# Nanobody design against a beta/gamma crystallin domain protein

This site posed a problem of mixed chemistry. Its helices and loops placed aromatic and aliphatic side chains beside acids, bases and exposed backbone groups, so a binder had to cover nonpolar surface while accommodating polar neighbors. The target was a beta/gamma crystallin 'Greek key' domain-containing protein from the Brucella/Ochrobactrum group, and the binder was a 112-residue nanobody.

Target sequence: MNRQLLGLSLFFIGSQMACPAVAADRLFAQATETDDELKQLFNQTGDICLHSISHDVQIVVACASMRIYGVALNERDWCYGHRDEPNAQMDWHRCDASSERFSLDKLVDVGM

Starting nanobody: EVQLVESGGGLVQAGGSLRLSCVASGITSSLLFAAWYRQPPGNERDWVATIFGDRTNYADSVKGRFTVSRDNAKNTLYLQMNSLEPEDTATYYCWDFRSFIWGQGTLVTVSS

Co-folded model of the target and the binder:
Amino acid sequence: MNRQLLGLSLFFIGSQMACPAVAADRLFAQATETDDELKQLFNQTGDICLHSISHDVQIVVACASMRIYGVALNERDWCYGHRDEPNAQMDWHRCDASSERFSLDKLVDVGM
Amino acid sequence: EVQLVESGGGLVQAGGSLRLSCVASGITSSLLFAAWYRQPPGNERDWVATIFGDRTNYADSVKGRFTVSRDNAKNTLYLQMNSLEPEDTATYYCWDFRSFIWGQGTLVTVSS
Repeated sequence: MNRQLLGLSLFFIGSQMACPAVAADRLFAQATETDDELKQLFNQTGDICLHSISHDVQIVVACASMRIYGVALNERDWCYGHRDEPNAQMDWHRCDASSERFSLDKLVDVGM
Repeated sequence: EVQLVESGGGLVQAGGSLRLSCVASGITSSLLFAAWYRQPPGNERDWVATIFGDRTNYADSVKGRFTVSRDNAKNTLYLQMNSLEPEDTATYYCWDFRSFIWGQGTLVTVSS
């Protein structure tokens, strides 16, 4: 009887759900914004951040916010920029090994 | 180690043209979110132009005269400056959003 447990092999799904690195790295797992809402927030704050060099608190907040939204999108497997194909990735794409990512290591720049 | 190095500044007559370059090295940044700023002598640093993915934006004072562009293969941001005026005299800086790094600047002097 070699009809063995082929039906049981379909239950490998449980193994894939044990991806601890994803669960450990998610700062915004409980956030309710949609992916499109986060992309819009990224663009809105980016427009403010990148149109002025000002020490005004509003600009500093916009730059920090843009970075935070970028990290939230990275957590949802959305990336922007591609180290290996710099001409090809001018929009949000599903992250891969060569995708560029945002970081929270430094949120504010007091300027020169 | 991330560095931005501006070049191409110098003395030019009014009505002339210059092309500034900003080369990124070290931690790879695609310069997808970057800007040109300038600081006139004795004044605050002003925004000049932004590249934001495949979008570009310009300050009103330079629109139609300046063009920002990017060469992804060289990891280089350019500022083409045409129809230069004495009011364009400044130290020009590039800024990378992802790294928060500023360049050291390149001086442009426009004589009347």

Every structure and binding effect described here came from computation, not experiment. Residues are numbered sequentially along each chain, without an antibody numbering scheme. Each design was built on, and compared with, the best one so far, called the baseline.

## CDR1 and CDR2 against the target's helices

The first design carried F52Y in CDR2, where the phenylalanine lay against target F42, N43, G46, L50 and M66. Relative to the baseline, the mutation weakened the predicted interaction and was dropped. The complex could not be modelled reliably, so the tyrosine's contacts were unknown. Its added hydroxyl may have lacked room or a hydrogen-bond partner.

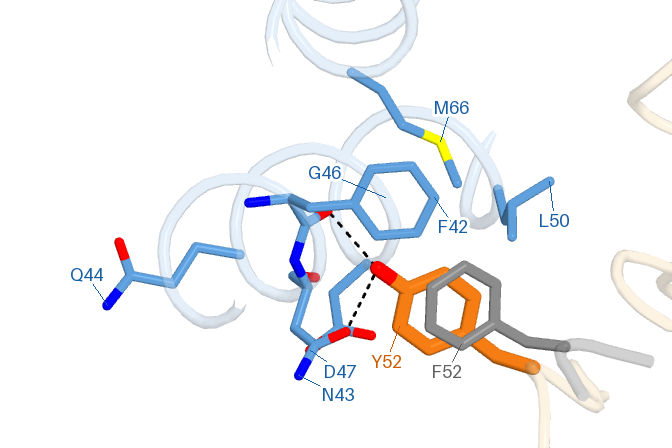
F52Y is shown near target F42, G46, L50 and M66, with the old side chain gray, the new one orange and the target's residues blue. Each close-up shows one of several predicted models, with close polar atoms joined by dashes; the text counts only contacts that most of the models share.

F33W enlarged a CDR1 ring that sat among target F42, M66, Y80 and F102. Carrying it, the binder was predicted to attach far less firmly, and the baseline stood. No dependable pose emerged, but a plausible inference was that the indole was too bulky for this largely aromatic pocket.

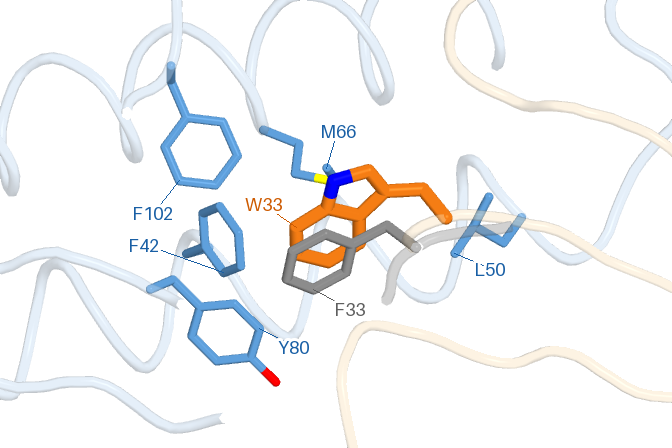
F33W is shown with target F42, L50, M66, Y80 and F102.

F33Y made a smaller change among the same target residues, adding only a hydroxyl to the ring. Set against the baseline, this variant was computed to bind far more weakly, and F33 stayed. Its placement was also uncertain. Both replacements added size and a polar group, and either property could have been costly in a close-fitting nonpolar pocket.

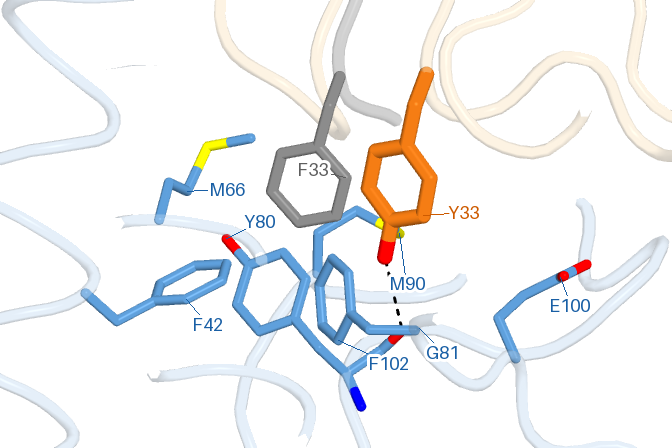
F33Y is shown with target F42, M66, Y80, M90 and F102.

G53W put a large side chain on a CDR2 glycine that had only grazed target Y80 and M90. Predicted binding moved sharply downward, and the glycine was kept. With no trustworthy model of the complex, the cause remained open. Tryptophan might have collided with the target, or the turn might have needed backbone angles that glycine adopts most easily.

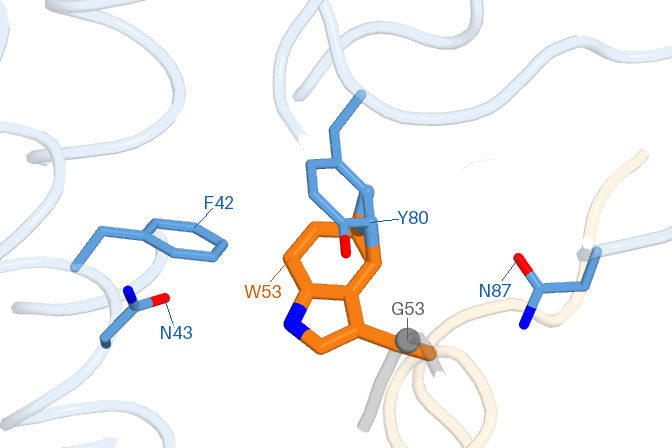
G53W is shown with target F42, N43, Y80 and N87.

A35M lengthened a CDR1 side chain that scarcely reached target L50. The mutation made the modelled interaction stronger than the baseline's and was carried forward. Methionine now rested against target L50, although binder W47 lost its hydrogen bond to that residue's backbone. The flexible, nonpolar chain probably filled space that alanine had left empty, enough to outweigh the lost bond.

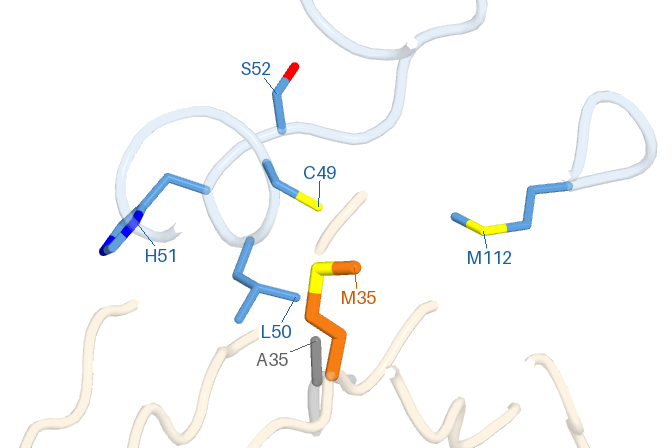
A35M is shown with target C49, L50, H51, S52 and M112.

## Around the target's acids, E100 and D47

The next design combined S29Q/R98M. In CDR1, S29 had made only marginal contact with target E100. In CDR3, R98 had formed a salt bridge with that glutamate, hydrogen-bonded to the backbone of target Y80 and leaned on target F102. With both mutations, the binder was expected to attach more firmly, and the pair joined A35M in the baseline.

Binder Q29 reached the backbone of target R101 with a hydrogen bond, while M98 kept the contact with target F102 and gave up arginine's polar interactions. Glutamine's reach may have helped, or methionine may have been cheaper to bury than a charged group. Because they changed together, neither could be credited alone.

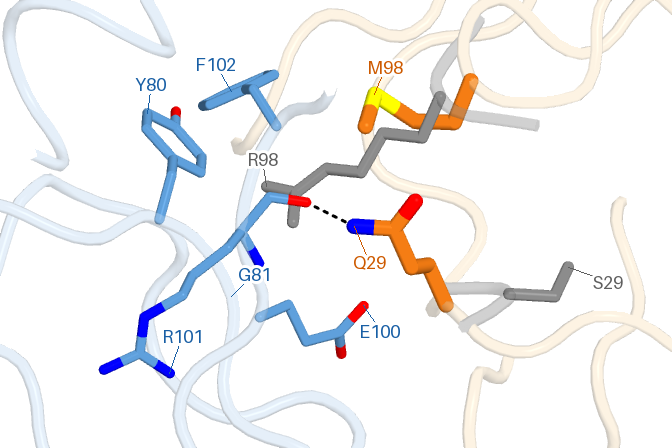
S29Q/R98M is shown with target Y80, G81, E100, R101 and F102.

R55K kept the positive charge of a CDR2 residue that formed a salt bridge with target D47. Of the variant and the baseline, the variant was the weaker predicted binder, so arginine stayed. Lysine made no lasting contact with the target, and a new contact between binder Q29 and target E100 did not compensate. Arginine's greater length and broad guanidinium group probably let it engage the aspartate where lysine could not.

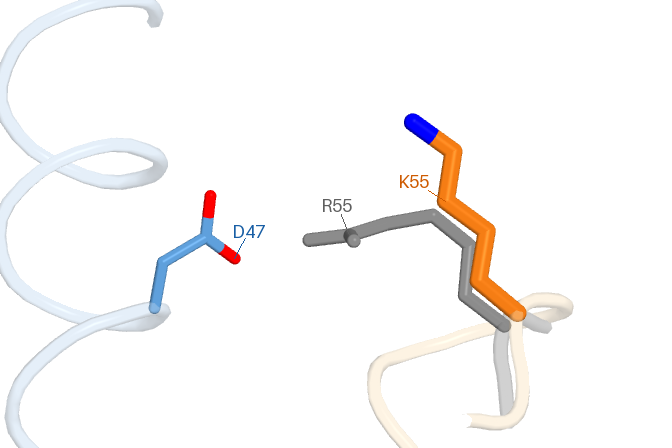
R55K is shown with target D47.

## The target segment from L50 to I53

M35A restored the original alanine in place of a methionine that, in this baseline, touched target L50 and I53. The direction of computed binding was downward, and M35 was retained. Alanine held no steady contact, although binder Q29 met target E100 and binder Y37 hydrogen-bonded to the backbone of target S52. The reversal supported the idea that filling the space beside target L50 mattered, with or without S29Q/R98M.

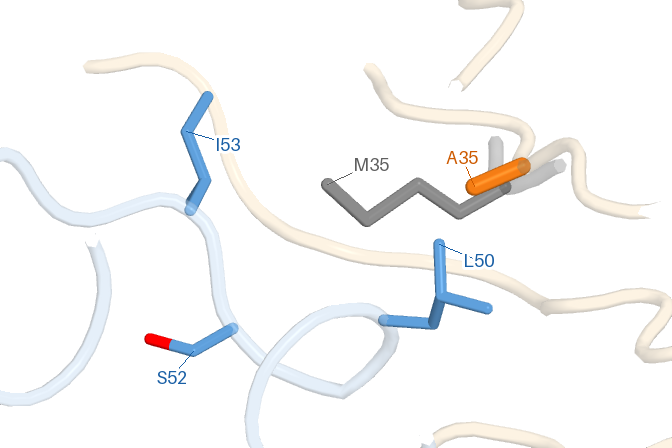
M35A is shown with target L50, S52 and I53.

N57D exchanged an amide for a carboxylate of similar size in CDR2, where the asparagine lay against target H51. Compared with the baseline, it strengthened the predicted interaction and was adopted. Aspartate kept that contact and added a hydrogen bond to the histidine, one that asparagine had made in the starting design but no longer did. Binder T50 also gained contact with target H51, and binder N72 bonded to the backbone of target P86. The carboxylate was plausibly a better acceptor for the histidine's ring NH.

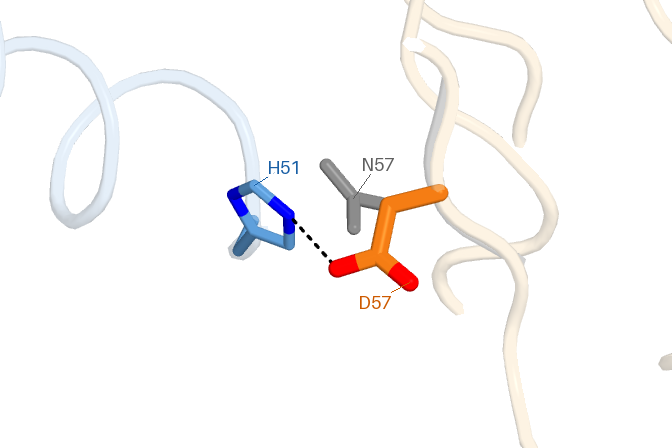
N57D is shown with target H51.

F52I replaced the ring covering target F42, G46, L50 and M66 with a branched aliphatic chain. Carrying isoleucine, the binder was modelled as holding much less firmly, and the mutation was discarded. Of those target residues, only L50 stayed in contact. Binder F97 gained target F102, but binder Q29, T50 and D71 lost their links to target R101, H51 and N87, respectively. Hydrophobicity alone seemed insufficient, perhaps because a flat ring could spread over the helix at target G46, where no side chain protrudes.

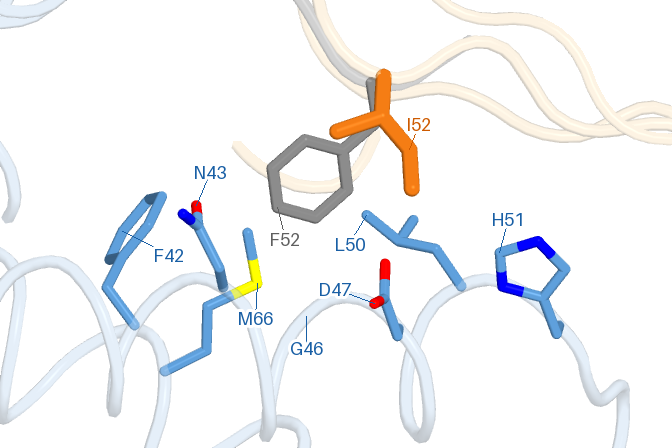
F52I is shown with target F42, G46, L50 and M66.

## The target loops at M90 and K106

L32M altered a CDR1 leucine that nestled against target Y80, G81 and M90. Variant and baseline were predicted to bind about equally, so leucine remained. Methionine touched target Y80 and M90 but not G81, and binder Q29 picked up a contact with target E100. The position appeared to accept either of these similarly sized nonpolar chains.

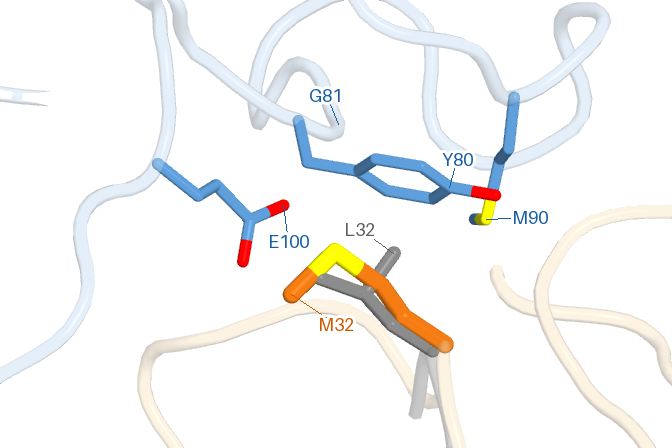
L32M is shown with target Y80, G81, M90 and E100.

F100R introduced a charge in CDR3, where the ring had lain along target R67, K106, L107, V108 and D109. Predicted binding moved in neither direction to any clear degree, and the baseline was unchanged. Arginine still touched target R67, K106 and L107, and it hydrogen-bonded to the backbone of target D105 and K106. Those bonds may have offset both the reduced packing and the repulsion from nearby target R67.

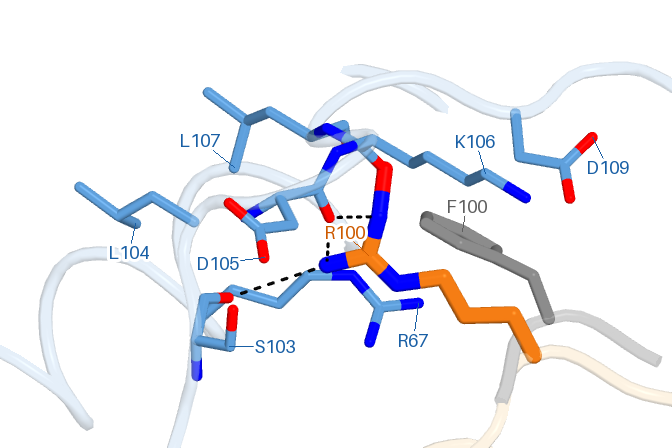
F100R is shown with target R67, D105, K106, L107 and D109.

## The CDR2 turn

F52S/D54G shortened two binder side chains. F52 had covered target F42, G46, L50 and M66, while D54 had touched target M90 and hydrogen-bonded to its backbone. Relative to the baseline, the pair made the computed interaction weaker and was not kept. Serine merely brushed target L50 and Y80, as glycine did target Y80 and M90. Binder F97 gained target L50, while binder T50, D71 and W95 lost contacts with target H51, N87 and C49, respectively. Removing the ring was a likely cause, though this design could not separate the mutations.

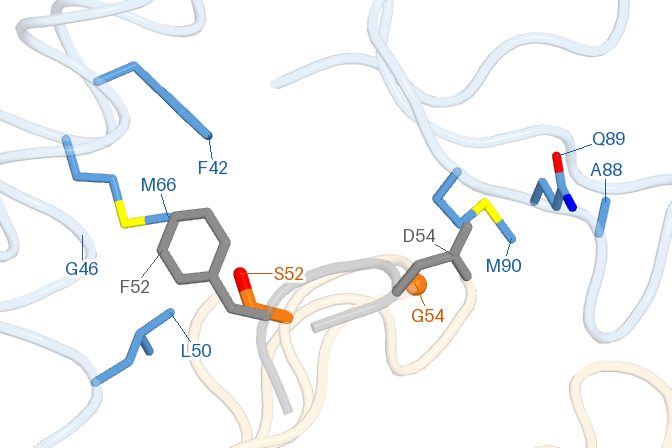
F52S/D54G is shown with target F42, G46, L50, M66 and M90.

F52S alone removed the same ring from the same helical surface, leaving D54 in place. With this mutation, the binder was expected to attach far less firmly, and F52 was retained. Serine hardly reached target L50. Binder F97 again met that leucine, but binder T50 lost target H51, and binder D71 and N72 lost hydrogen bonds to target N87.

Serine was therefore enough to cause a large predicted loss, probably by uncovering the helix. The milder result for the pair suggested that glycine at binder position 54 had helped the turn adjust. It did not establish that D54G would help with F52 present.

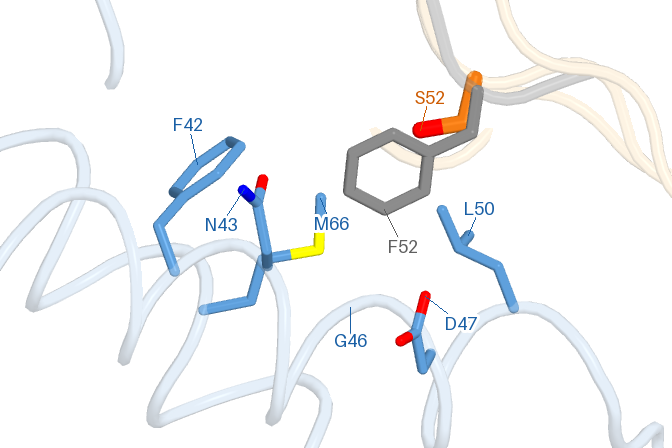
F52S is shown with target F42, N43, G46, D47, L50 and M66.

## Contacts at target R101, F102 and H51

Q29A trimmed the CDR1 glutamine that hydrogen-bonded to the backbone of target R101. Against the baseline, the variant was predicted to bind more weakly, and glutamine stayed. Alanine had no persistent target contact. Neighboring binder S30 lost its hydrogen bonds to target E100, and binder D71 its bond to target N87, although binder F97 gained target F102. Glutamine may thus have steadied this stretch of CDR1 as well as making its own bond. Since alanine was not the original serine, the credit within S29Q/R98M remained unsettled.

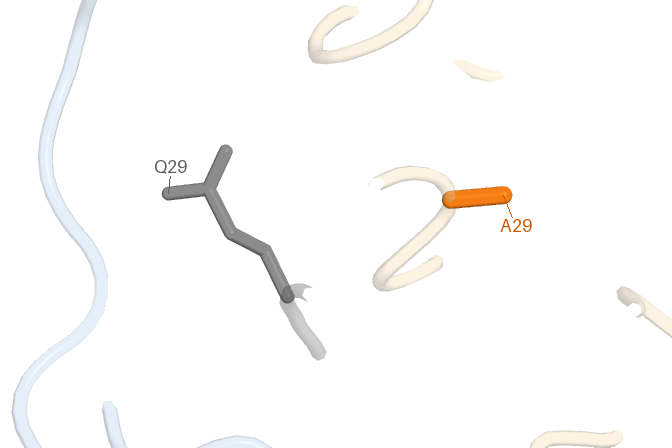
Q29A is shown with the old binder laid onto the new pose and no target residue close enough to be drawn.

F33L/D57E changed both the ring seated among target F42, L50, M66, Y80 and F102 and the aspartate bonded to target H51. The effect on modelled binding was downward, and neither mutation was kept. Leucine lost target F42 but held the rest of the pocket, while glutamate preserved the packing and hydrogen bond at the histidine. Binder F52 and F97 gained contacts, whereas binder Q29, L32 and D71 lost theirs with target R101, G81 and N87, respectively. An underfilled pocket was a reasonable explanation, but a cost from the longer acid could not be excluded.

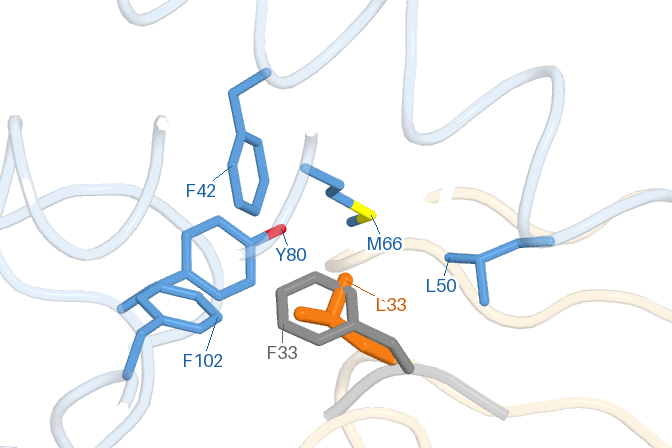
F33L is shown with target F42, L50, M66, Y80 and F102.

## The whole interface

The best design carried S29Q/A35M/N57D/R98M. Its predicted binding was far better than the starting nanobody's, and its interface was modelled with confidence.

Final nanobody: EVQLVESGGGLVQAGGSLRLSCVASGITQSLLFAMWYRQPPGNERDWVATIFGDRTDYADSVKGRFTVSRDNAKNTLYLQMNSLEPEDTATYYCWDFMSFIWGQGTLVTVSS

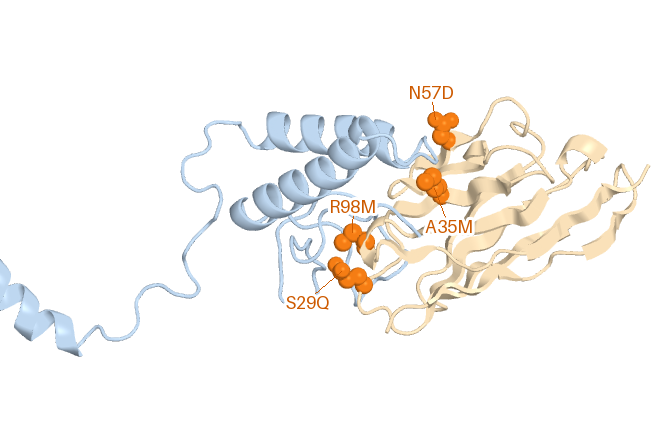
The final complex is shown with the target pale blue, the binder pale orange and the side chains that differ from the start as orange spheres.

The predictions favored a closely fitted nonpolar center: phenylalanine at binder positions 33 and 52, against target F42, L50 and M66, and methionine at binder position 35 beside the same leucine. Binder W95 and F97 extended that center, though neither was varied. Around it, they favored binder R55 for target D47, binder D57 for target H51, and binder Q29 for the backbone of target R101, accompanied by binder M98 against target F102. There was more latitude at binder position 32, which accepted leucine or methionine, and at 100, which accepted phenylalanine or arginine.

On the binder, the predictions argued against larger or more polar rings at 33, against tyrosine, isoleucine or serine at 52, and against tryptophan in place of G53. They also disfavored shortening the side chains that reached the target from positions 29, 35 and 55, even when, as in R55K, the charge was preserved.